# Reshaping a minibinder against a VapC toxin

The starting design was a 76-residue helical minibinder, modelled against a type II toxin-antitoxin system VapC family toxin from Chloroflexota. It rested on the toxin through its N-terminus and its third and fifth helices.

Target sequence: MNTIAASPPEENVPRNYVLDSFAIIGYFDDEPGSEIVGDLIRQVPKSASLFLSIINFGEIAYEAERERGDAGLQTRLAEVRSLPIAFVAADETTVLAAAHIKAKHPVSYADAFAIALAQELKATIVTGDPEFRTVEKFVDILWLREPERKRKQIEKKQAKERRATYRVKSNRERHPK

Starting binder: MTRREFLVKAAAKKDPELAEFIRNISREELKEVLNSFEKNGKGDPEAVAKLPNPKAEEYVDMIQDIYFEEYLPALQ

Predicted starting complex, target first:
């Protein structure tokens, strides 16, 4: 069957990616893993198609307004709109799919919309938010930072920076419960 | 292009030392400076005072010019 490799049309279909608010905010703020998002952007439209749930767009908006006021909100909206990314509306079917995910998994309601969209599109979720580890068995994830590697890096950095004070930092940041 | 990448590229055309300054400040330092431009219309003096560079005030003024005259218009 894999003489299909002589069937170029399937090899030319772009892969679908759903970015969450973590991925978008981190991209513009130069967070670790932003280079992965940048690489995906460069692959559009030939090799990648990028999607953002309208609900996660709302998260980006309220975080920008809270942190940066109305002017910062308008800047962030312009930044996100400059990306080659499709905004996906949420109808009743999508809302009920996200609600079902929220009922079964320890993820935020907004993350549930990203997961529902990824299932619909057979897409890979692009994120560094450790809450997505709880759904990793049934949704493909492109990690911007490995949660366990991120924890080890923090512990290694703290050990390096410690001059005989602490060995332990809070482990609640970006870790699954 | 990330905000830092844009600013470094734009700064390098004007002043290589400014570009190096932008490369070397932390993500949190740069974020605080850029966010203050939108909130206050200028760099926050307290954020600027924390930067470990004797030319920090001058450099942040130059970054402000690039931000409003080049970065924001490029988003249109």
């Amino acid at each position: 069957m894999n003489t299909i490799a002589a069937s170029p049309p399937e090899e030319n279909v772009p892969r679908n990616y759903v970015l969450d608010s973590f991925a978008i905010i981190g991209y513009f703020d130069d967070e670790p893993g932003s280079e992965i998002v940048g690489d995906l952007i460069r692959q559009v439209p030939k090799s990648a198609s990028l999607f953002l749930s309208i609900i996660n767009f709302g998260e980006i908006a309220y975080e920008a307004e809270r942190e940066r006021g109305d002017a910062g909100l308008q800047t962030r909206l312009a930044e996100v709109r400059s990306l080659p990314i499709a905004f996906v509306a949420a109808d009743e079917t999508t809302v009920l799919a996200a609600a079902h995910i929220k009922a079964k998994h320890p993820v935020s309601y907004a993350d549930a919309f990203a997961i529902a969209l990824a299932q619909e599109l057979k897409a890979t979720i692009v994120t560094g938010d450790p809450e997505f580890r709880t759904v990793e068995k049934f949704v493909d994830i492109l990690w911007l930072r490995e949660p366990e590697r991120k924890r080890k890096q923090i512990e290694k950095k703290q050990a390096k920076e410690r001059r005989a004070t602490y060995r332990v930092k809070s482990n609640r940041e970006r870790h699954p419960k | 292009m990330t905000r830092r990448e844009f600013l470094v590229k734009a700064a390098a055309k004007k002043d290589p030392e400014l570009a190096e300054f932008i490369r070397n400040i932390s993500r949190e330092e740069l974020k605080e400076v850029l966010n203050s431009f939108e909130k206050n219309g200028k760099g926050d003096p307290e954020a600027v005072a924390k930067l470990p560079n004797p030319k920090a005030e001058e450099y942040v003024d130059m970054i402000q010019d690039i931000y409003f005259e080049e970065y924001l218009p490029a988003l249109q």

The binder's R3, R4, R27 and K31 faced an acidic stretch of the target, D29 to E31. Further along helix 3, N35, E38 and K39 gathered around the target's R68. From helix 5, Y71, L72 and L75 lay against the target helix bearing T75, A78 and E79.

All structures and outcomes here were computed, so they are forecasts of binding rather than measurements. Each mutant was built on and compared with the best design so far, called the template.

## The acidic stretch and its neighbours

R27E + E28D was predicted to be tolerated, leaving the design about level with the template. The binder's R27 had lain across the target's D30, E31 and P32, forming a salt bridge with E31. Glutamate only rested against E31, and binder position 28 had no lasting contact in either form. Since the charge could be reversed, that salt bridge was probably dispensable. The template stayed as it was.

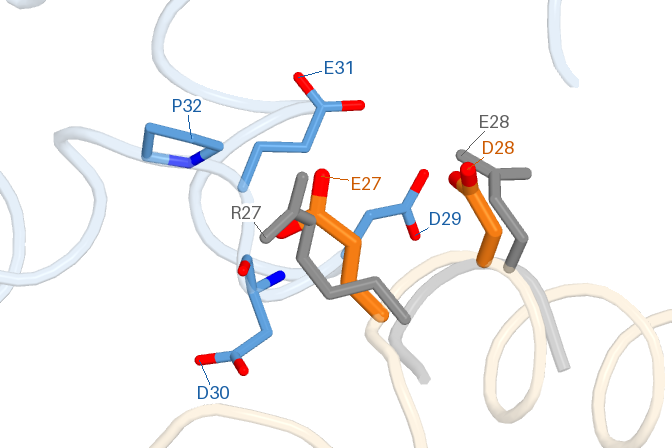
R27E + E28D beside target residues D29 to P32, with old side chains in gray, new ones in orange and the target's residues in blue. The close-ups each come from a single predicted structure, whose polar contacts are dashed; the text goes by what most predictions agree on, which may be fewer bonds.

R27W + L75W was predicted to be severely damaging. The mutant could not be placed reliably on the target, so its contacts were unknown. The binder's L75 had nestled against the target's A78 and E79, where tryptophan may have been too bulky, though the second tryptophan could also have contributed.

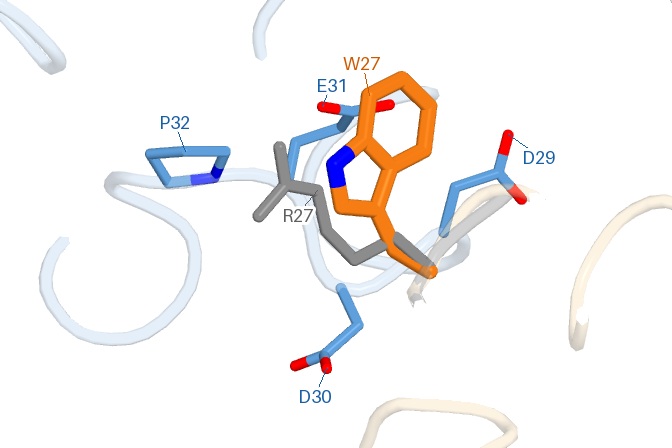
R27W near target residues D29 to P32, with the mutant laid onto the template's pose.

For R27N + L75N, the prediction was also heavily damaging, again without a trustworthy pose. Asparagine is short and polar, offering neither arginine's reach along the target loop nor leucine's greasy surface against the target's A78. Excess bulk alone was therefore unlikely to explain the trouble with changing these positions.

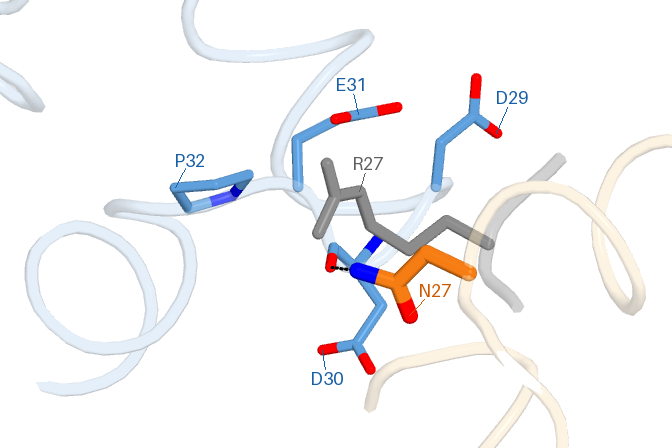
R27N next to the target's D29, D30, E31 and P32.

R3L + N35F was predicted to be very damaging, and no dependable complex emerged. The binder's R3 had paired with the target's D29, despite sitting near the like charges of R68 and R76. Its N35 had hydrogen-bonded to the target's E67 and R68. Hydrophobic side chains could supply neither interaction, which may have left charged target groups poorly satisfied.

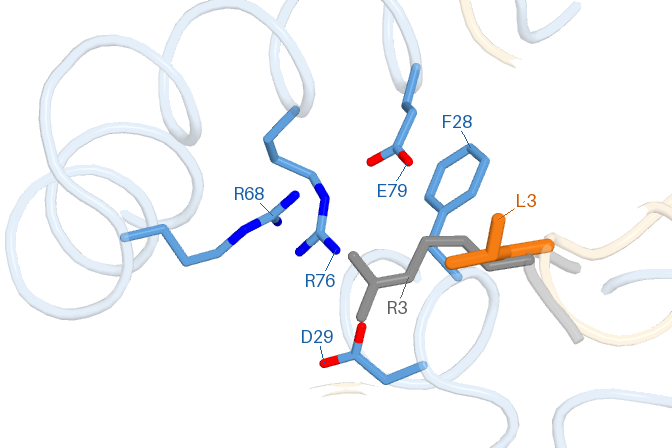
R3L among the target's F28, D29, R68, R76 and E79, with the mutant superposed on the template's pose.

R27Y + K31R was predicted to be advantageous and became the new template. Tyrosine gave up the salt bridge but still covered the target's D30, E31 and P32, plausibly because a flat ring sits well against proline and loop backbone. The binder's R31 stayed against the target's D29 and took over the pairing with E31, replacing lysine's bridges to D29 and E67. The binder's K39 lost its hydrogen bond to the target's E67 backbone. Dividing the work between a ring and a neighbouring cation may have helped, but neither change could be credited alone.

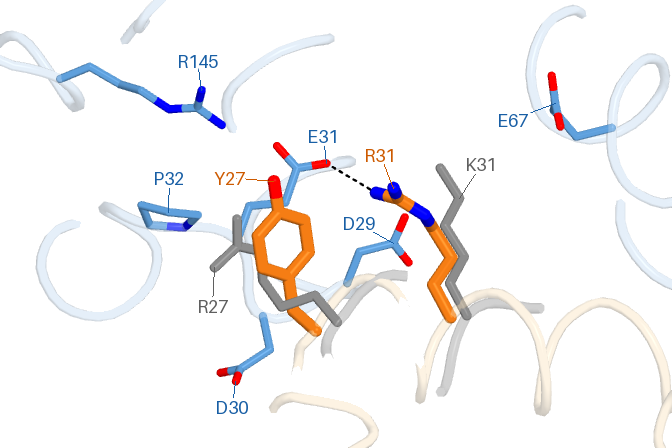
R27Y + K31R with the target's D29 to P32, E67 and R145.

## Helix 5 and the face around the target's R68

R4K + L75R was predicted to be strongly damaging, with no credible binding arrangement. The binder's R4 had leaned on the target's D30 and formed a salt bridge with it, and lysine kept the charge without arginine's broad hydrogen-bonding tip. At binder position 75, arginine might have been expected to pair with the target's E79, but it also put a charge where leucine had offered nonpolar contact.

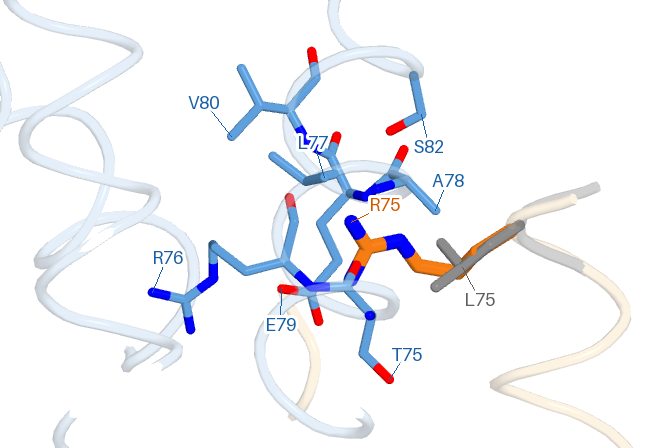
L75R beside the target's T75 to V80 and S82, with the mutant overlaid on the template's pose.

The binder fared no better with R3W + L72F, which was predicted to be highly damaging and left the pose uncertain. In the template, R3 had made a backbone hydrogen bond to the target's F28 as well as its salt bridge to D29, while L72 had touched the target's T75. Larger rings may have crowded either site, and tryptophan could not pair with an acid as arginine did.

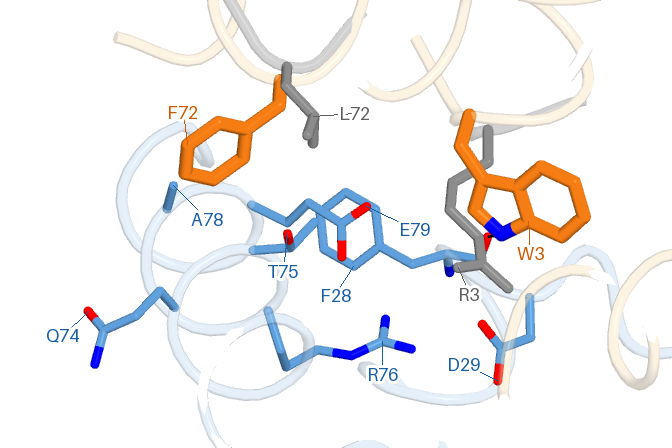
R3W + L72F with the target's F28, D29, Q74, T75, R76, A78 and E79.

N35W + E38Y was likewise predicted to be deeply damaging, yielding no reliable pose. Both original binder residues had engaged the target's R68, N35 through a hydrogen bond and E38 through a salt bridge. E38 had also fitted against the target's A71 and G72 and hydrogen-bonded to T75. Such small residues let a partner helix come close, so the rings may have lacked room, besides removing the counter-charge to R68.

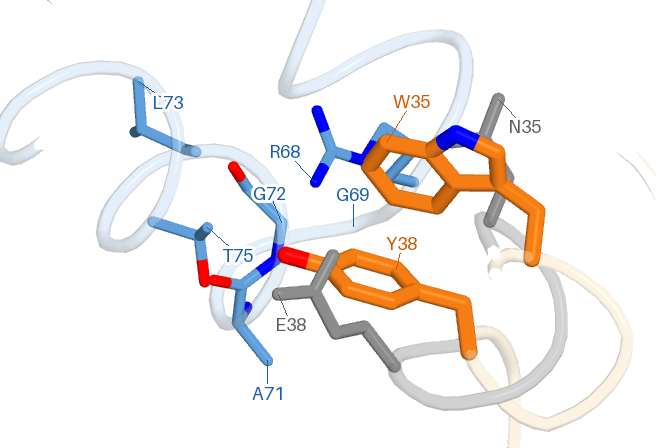
N35W + E38Y near the target's R68, G69, A71 to L73 and T75, with the mutant placed in the template's pose.

S26T + Y67F was predicted to be advantageous, and both changes were carried forward. Binder position 26, in a loop, had no persistent target contact before or after. Y67 in helix 5 had only grazed the target's R68 and T75, and phenylalanine lost even that.

Elsewhere, the binder's R3 switched its salt bridge from the target's D29 to E79 and settled against F28. Its E38 drew closer to the target's R68, while the hydrogen bonds from N35 to R68 and from E38 to T75 disappeared. The benefit may have come indirectly from this resettling, since the changed residues' own contacts did not explain it.

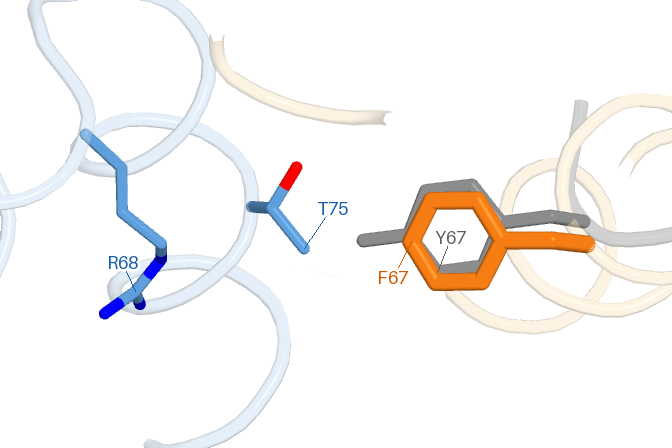
Y67F near the target's R68 and T75.

## Helix 3 and the target's loop

Y27P + K39P was predicted to be badly damaging. Proline at binder position 27 reached only the target's D30, abandoning E31 and P32, and position 39 lost its faint contact with E67 and R68. The binder's E38 also lost its salt bridge to the target's R68, and R3 its backbone bond to F28. Proline cannot donate a backbone hydrogen bond, so distortion of helix 3 could account for such widespread losses.

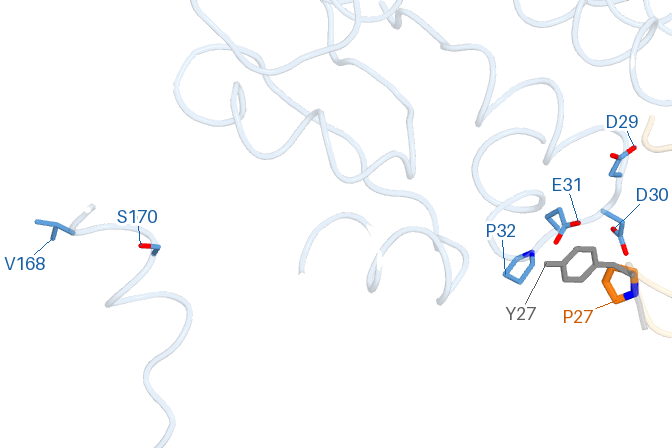
Y27P with the target's D29 to P32, V168 and S170.

Y27W + Y71F kept both sites aromatic, yet was predicted to be severely damaging. Tryptophan still covered the target's D30 to P32. Phenylalanine, however, lacked the hydroxyl through which the binder's Y71 had hydrogen-bonded to the target's E79, and it only brushed T75 and E79. The binder shifted: its R31 exchanged the target's E31 for D29 and E67, and its E29 paired with the target's R162. The missing hydroxyl was a plausible cause, although the larger ring could also have moved the binder.

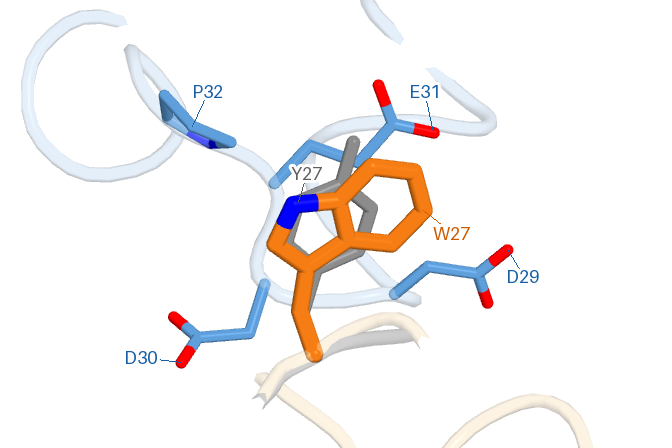
Y27W against the target's D29 to P32, with the old binder laid onto the new pose.

## The two ends of the interface and the acids between

The prediction for R4A + L75F was very damaging, and the mutant found no convincing position on the target. Alanine removed the side chain that had paired with the target's D30. Phenylalanine kept binder position 75 hydrophobic, but its rigid ring may have fitted A78 and E79 less well than branched leucine. Either change could have been responsible.

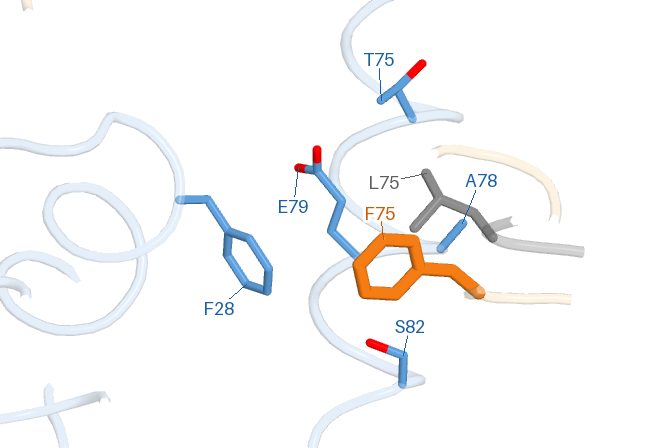
L75F among the target's F28, T75, A78, E79 and S82.

E29R + L72V was predicted to be advantageous and took over as the template. Binder position 29 made no stable contact with either side chain, and valine merely skimmed the target's T75, where leucine had pressed against it. Direct contacts did not account for the gain. A more positive helix 3 may have suited the acidic stretch, but that remained conjecture.

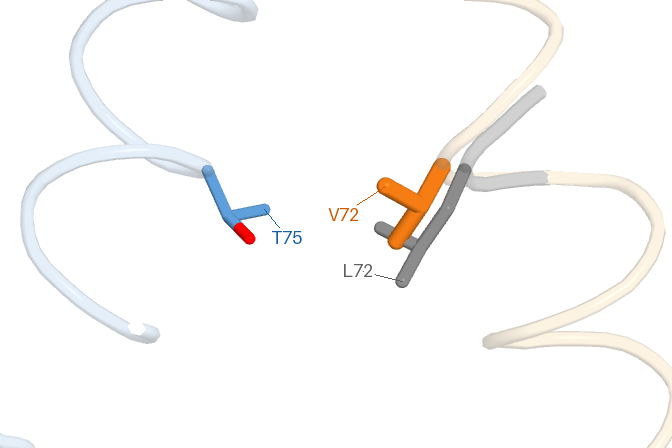
L72V beside the target's T75.

R4K + V72L was predicted to be heavily damaging. Lysine still touched the target's D30 and made a backbone hydrogen bond to it, but the salt bridge was gone. Leucine restored the closer contact with the target's T75. The binder's R3 swung from the target's E79 back to D29, and E38 loosened against R68, while new hydrogen bonds from T2 and N35 evidently did not compensate. Because earlier templates had carried L72, suspicion fell more on R4K, though the changes were not tested apart.

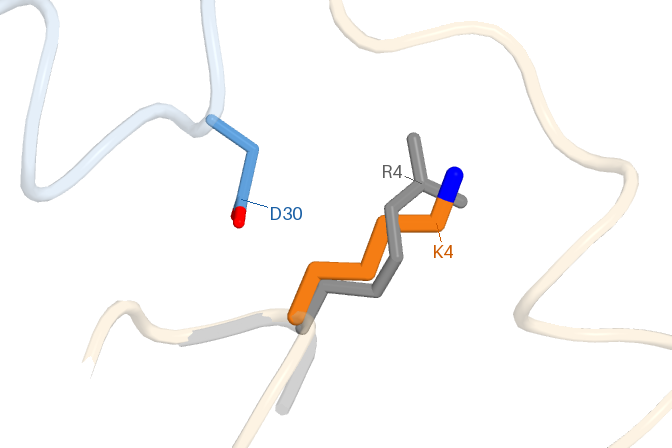
R4K next to the target's D30.

R31K + N53L was predicted to be damaging, though less drastically. Lysine kept arginine's salt bridges to the target's D29 and E31, and binder position 53, in a loop, stayed clear of the target. The pose nevertheless moved, and the contacts did not reveal which change was responsible.

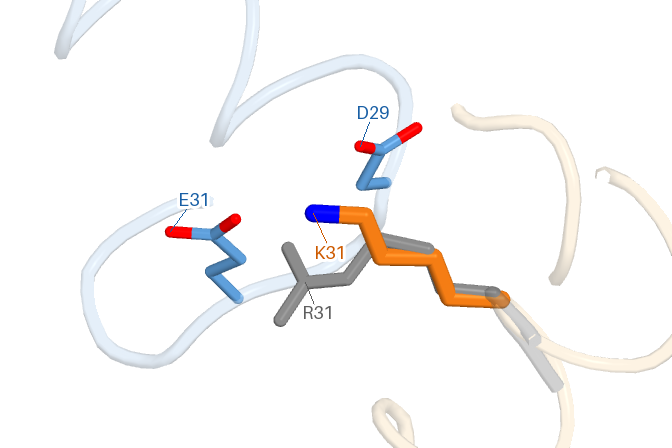
R31K with the target's D29 and E31.

R31I + L75Q was predicted to be strongly damaging. Isoleucine remained against the target's D29 but could not form salt bridges with it or E31. Glutamine touched the target's E79 and no longer reached A78. Losing charge pairing at one site and nonpolar contact at the other probably weakened the predicted binding.

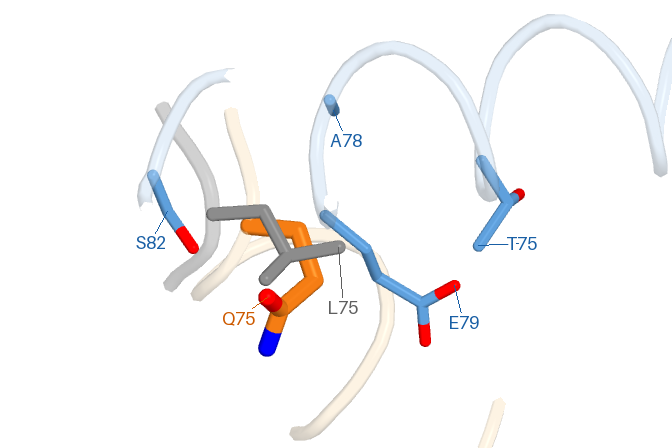
L75Q near the target's T75, A78, E79 and S82.

## What the target asks of a binder

The best design carried S26T + R27Y + E29R + K31R + Y67F + L72V. It was predicted to bind far better than the start, with a confidently modelled interface.

Final binder: MTRREFLVKAAAKKDPELAEFIRNITYERLREVLNSFEKNGKGDPEAVAKLPNPKAEEYVDMIQDIFFEEYVPALQ

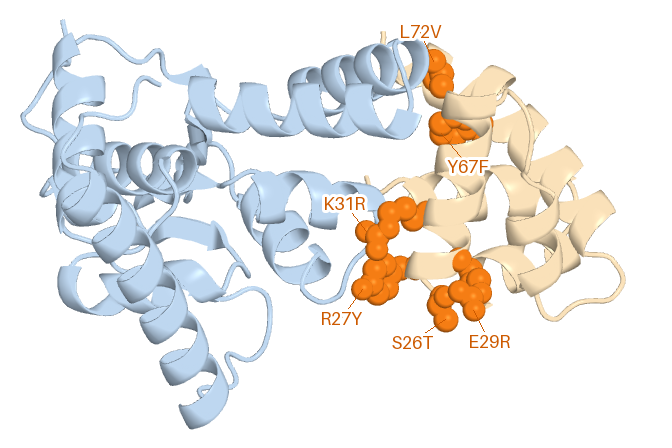
The whole final complex, with the target in pale blue, the binder in pale orange and side chains that differ from the start as orange spheres.

Every mutant carried two changes, so preferences at single positions remained inferences. At the acidic stretch, the predictions favored arginine at binder position 4 for the target's D30, arginine at 31 for D29 and E31, and tyrosine at 27 to cover D30 to P32. They also favored the binder's R3, which ended up against the target's F28 and paired with E79.

Around the target's R68, the favored binder residues were a compact, polar N35 and an acidic E38, with K39 alongside. On helix 5, the predictions favored Y71, with its hydroxyl for the target's E79, and L75 against A78 and E79. Every mutant that replaced this leucine was predicted to be much worse.

The predictions argued against large rings at binder positions 3, 35, 38 and 75, prolines in helix 3, and treating lysine as interchangeable with R4. They favored preserving these contacts while varying positions at or beyond the edge of the interface, such as the binder's 26, 29, 67 and 72.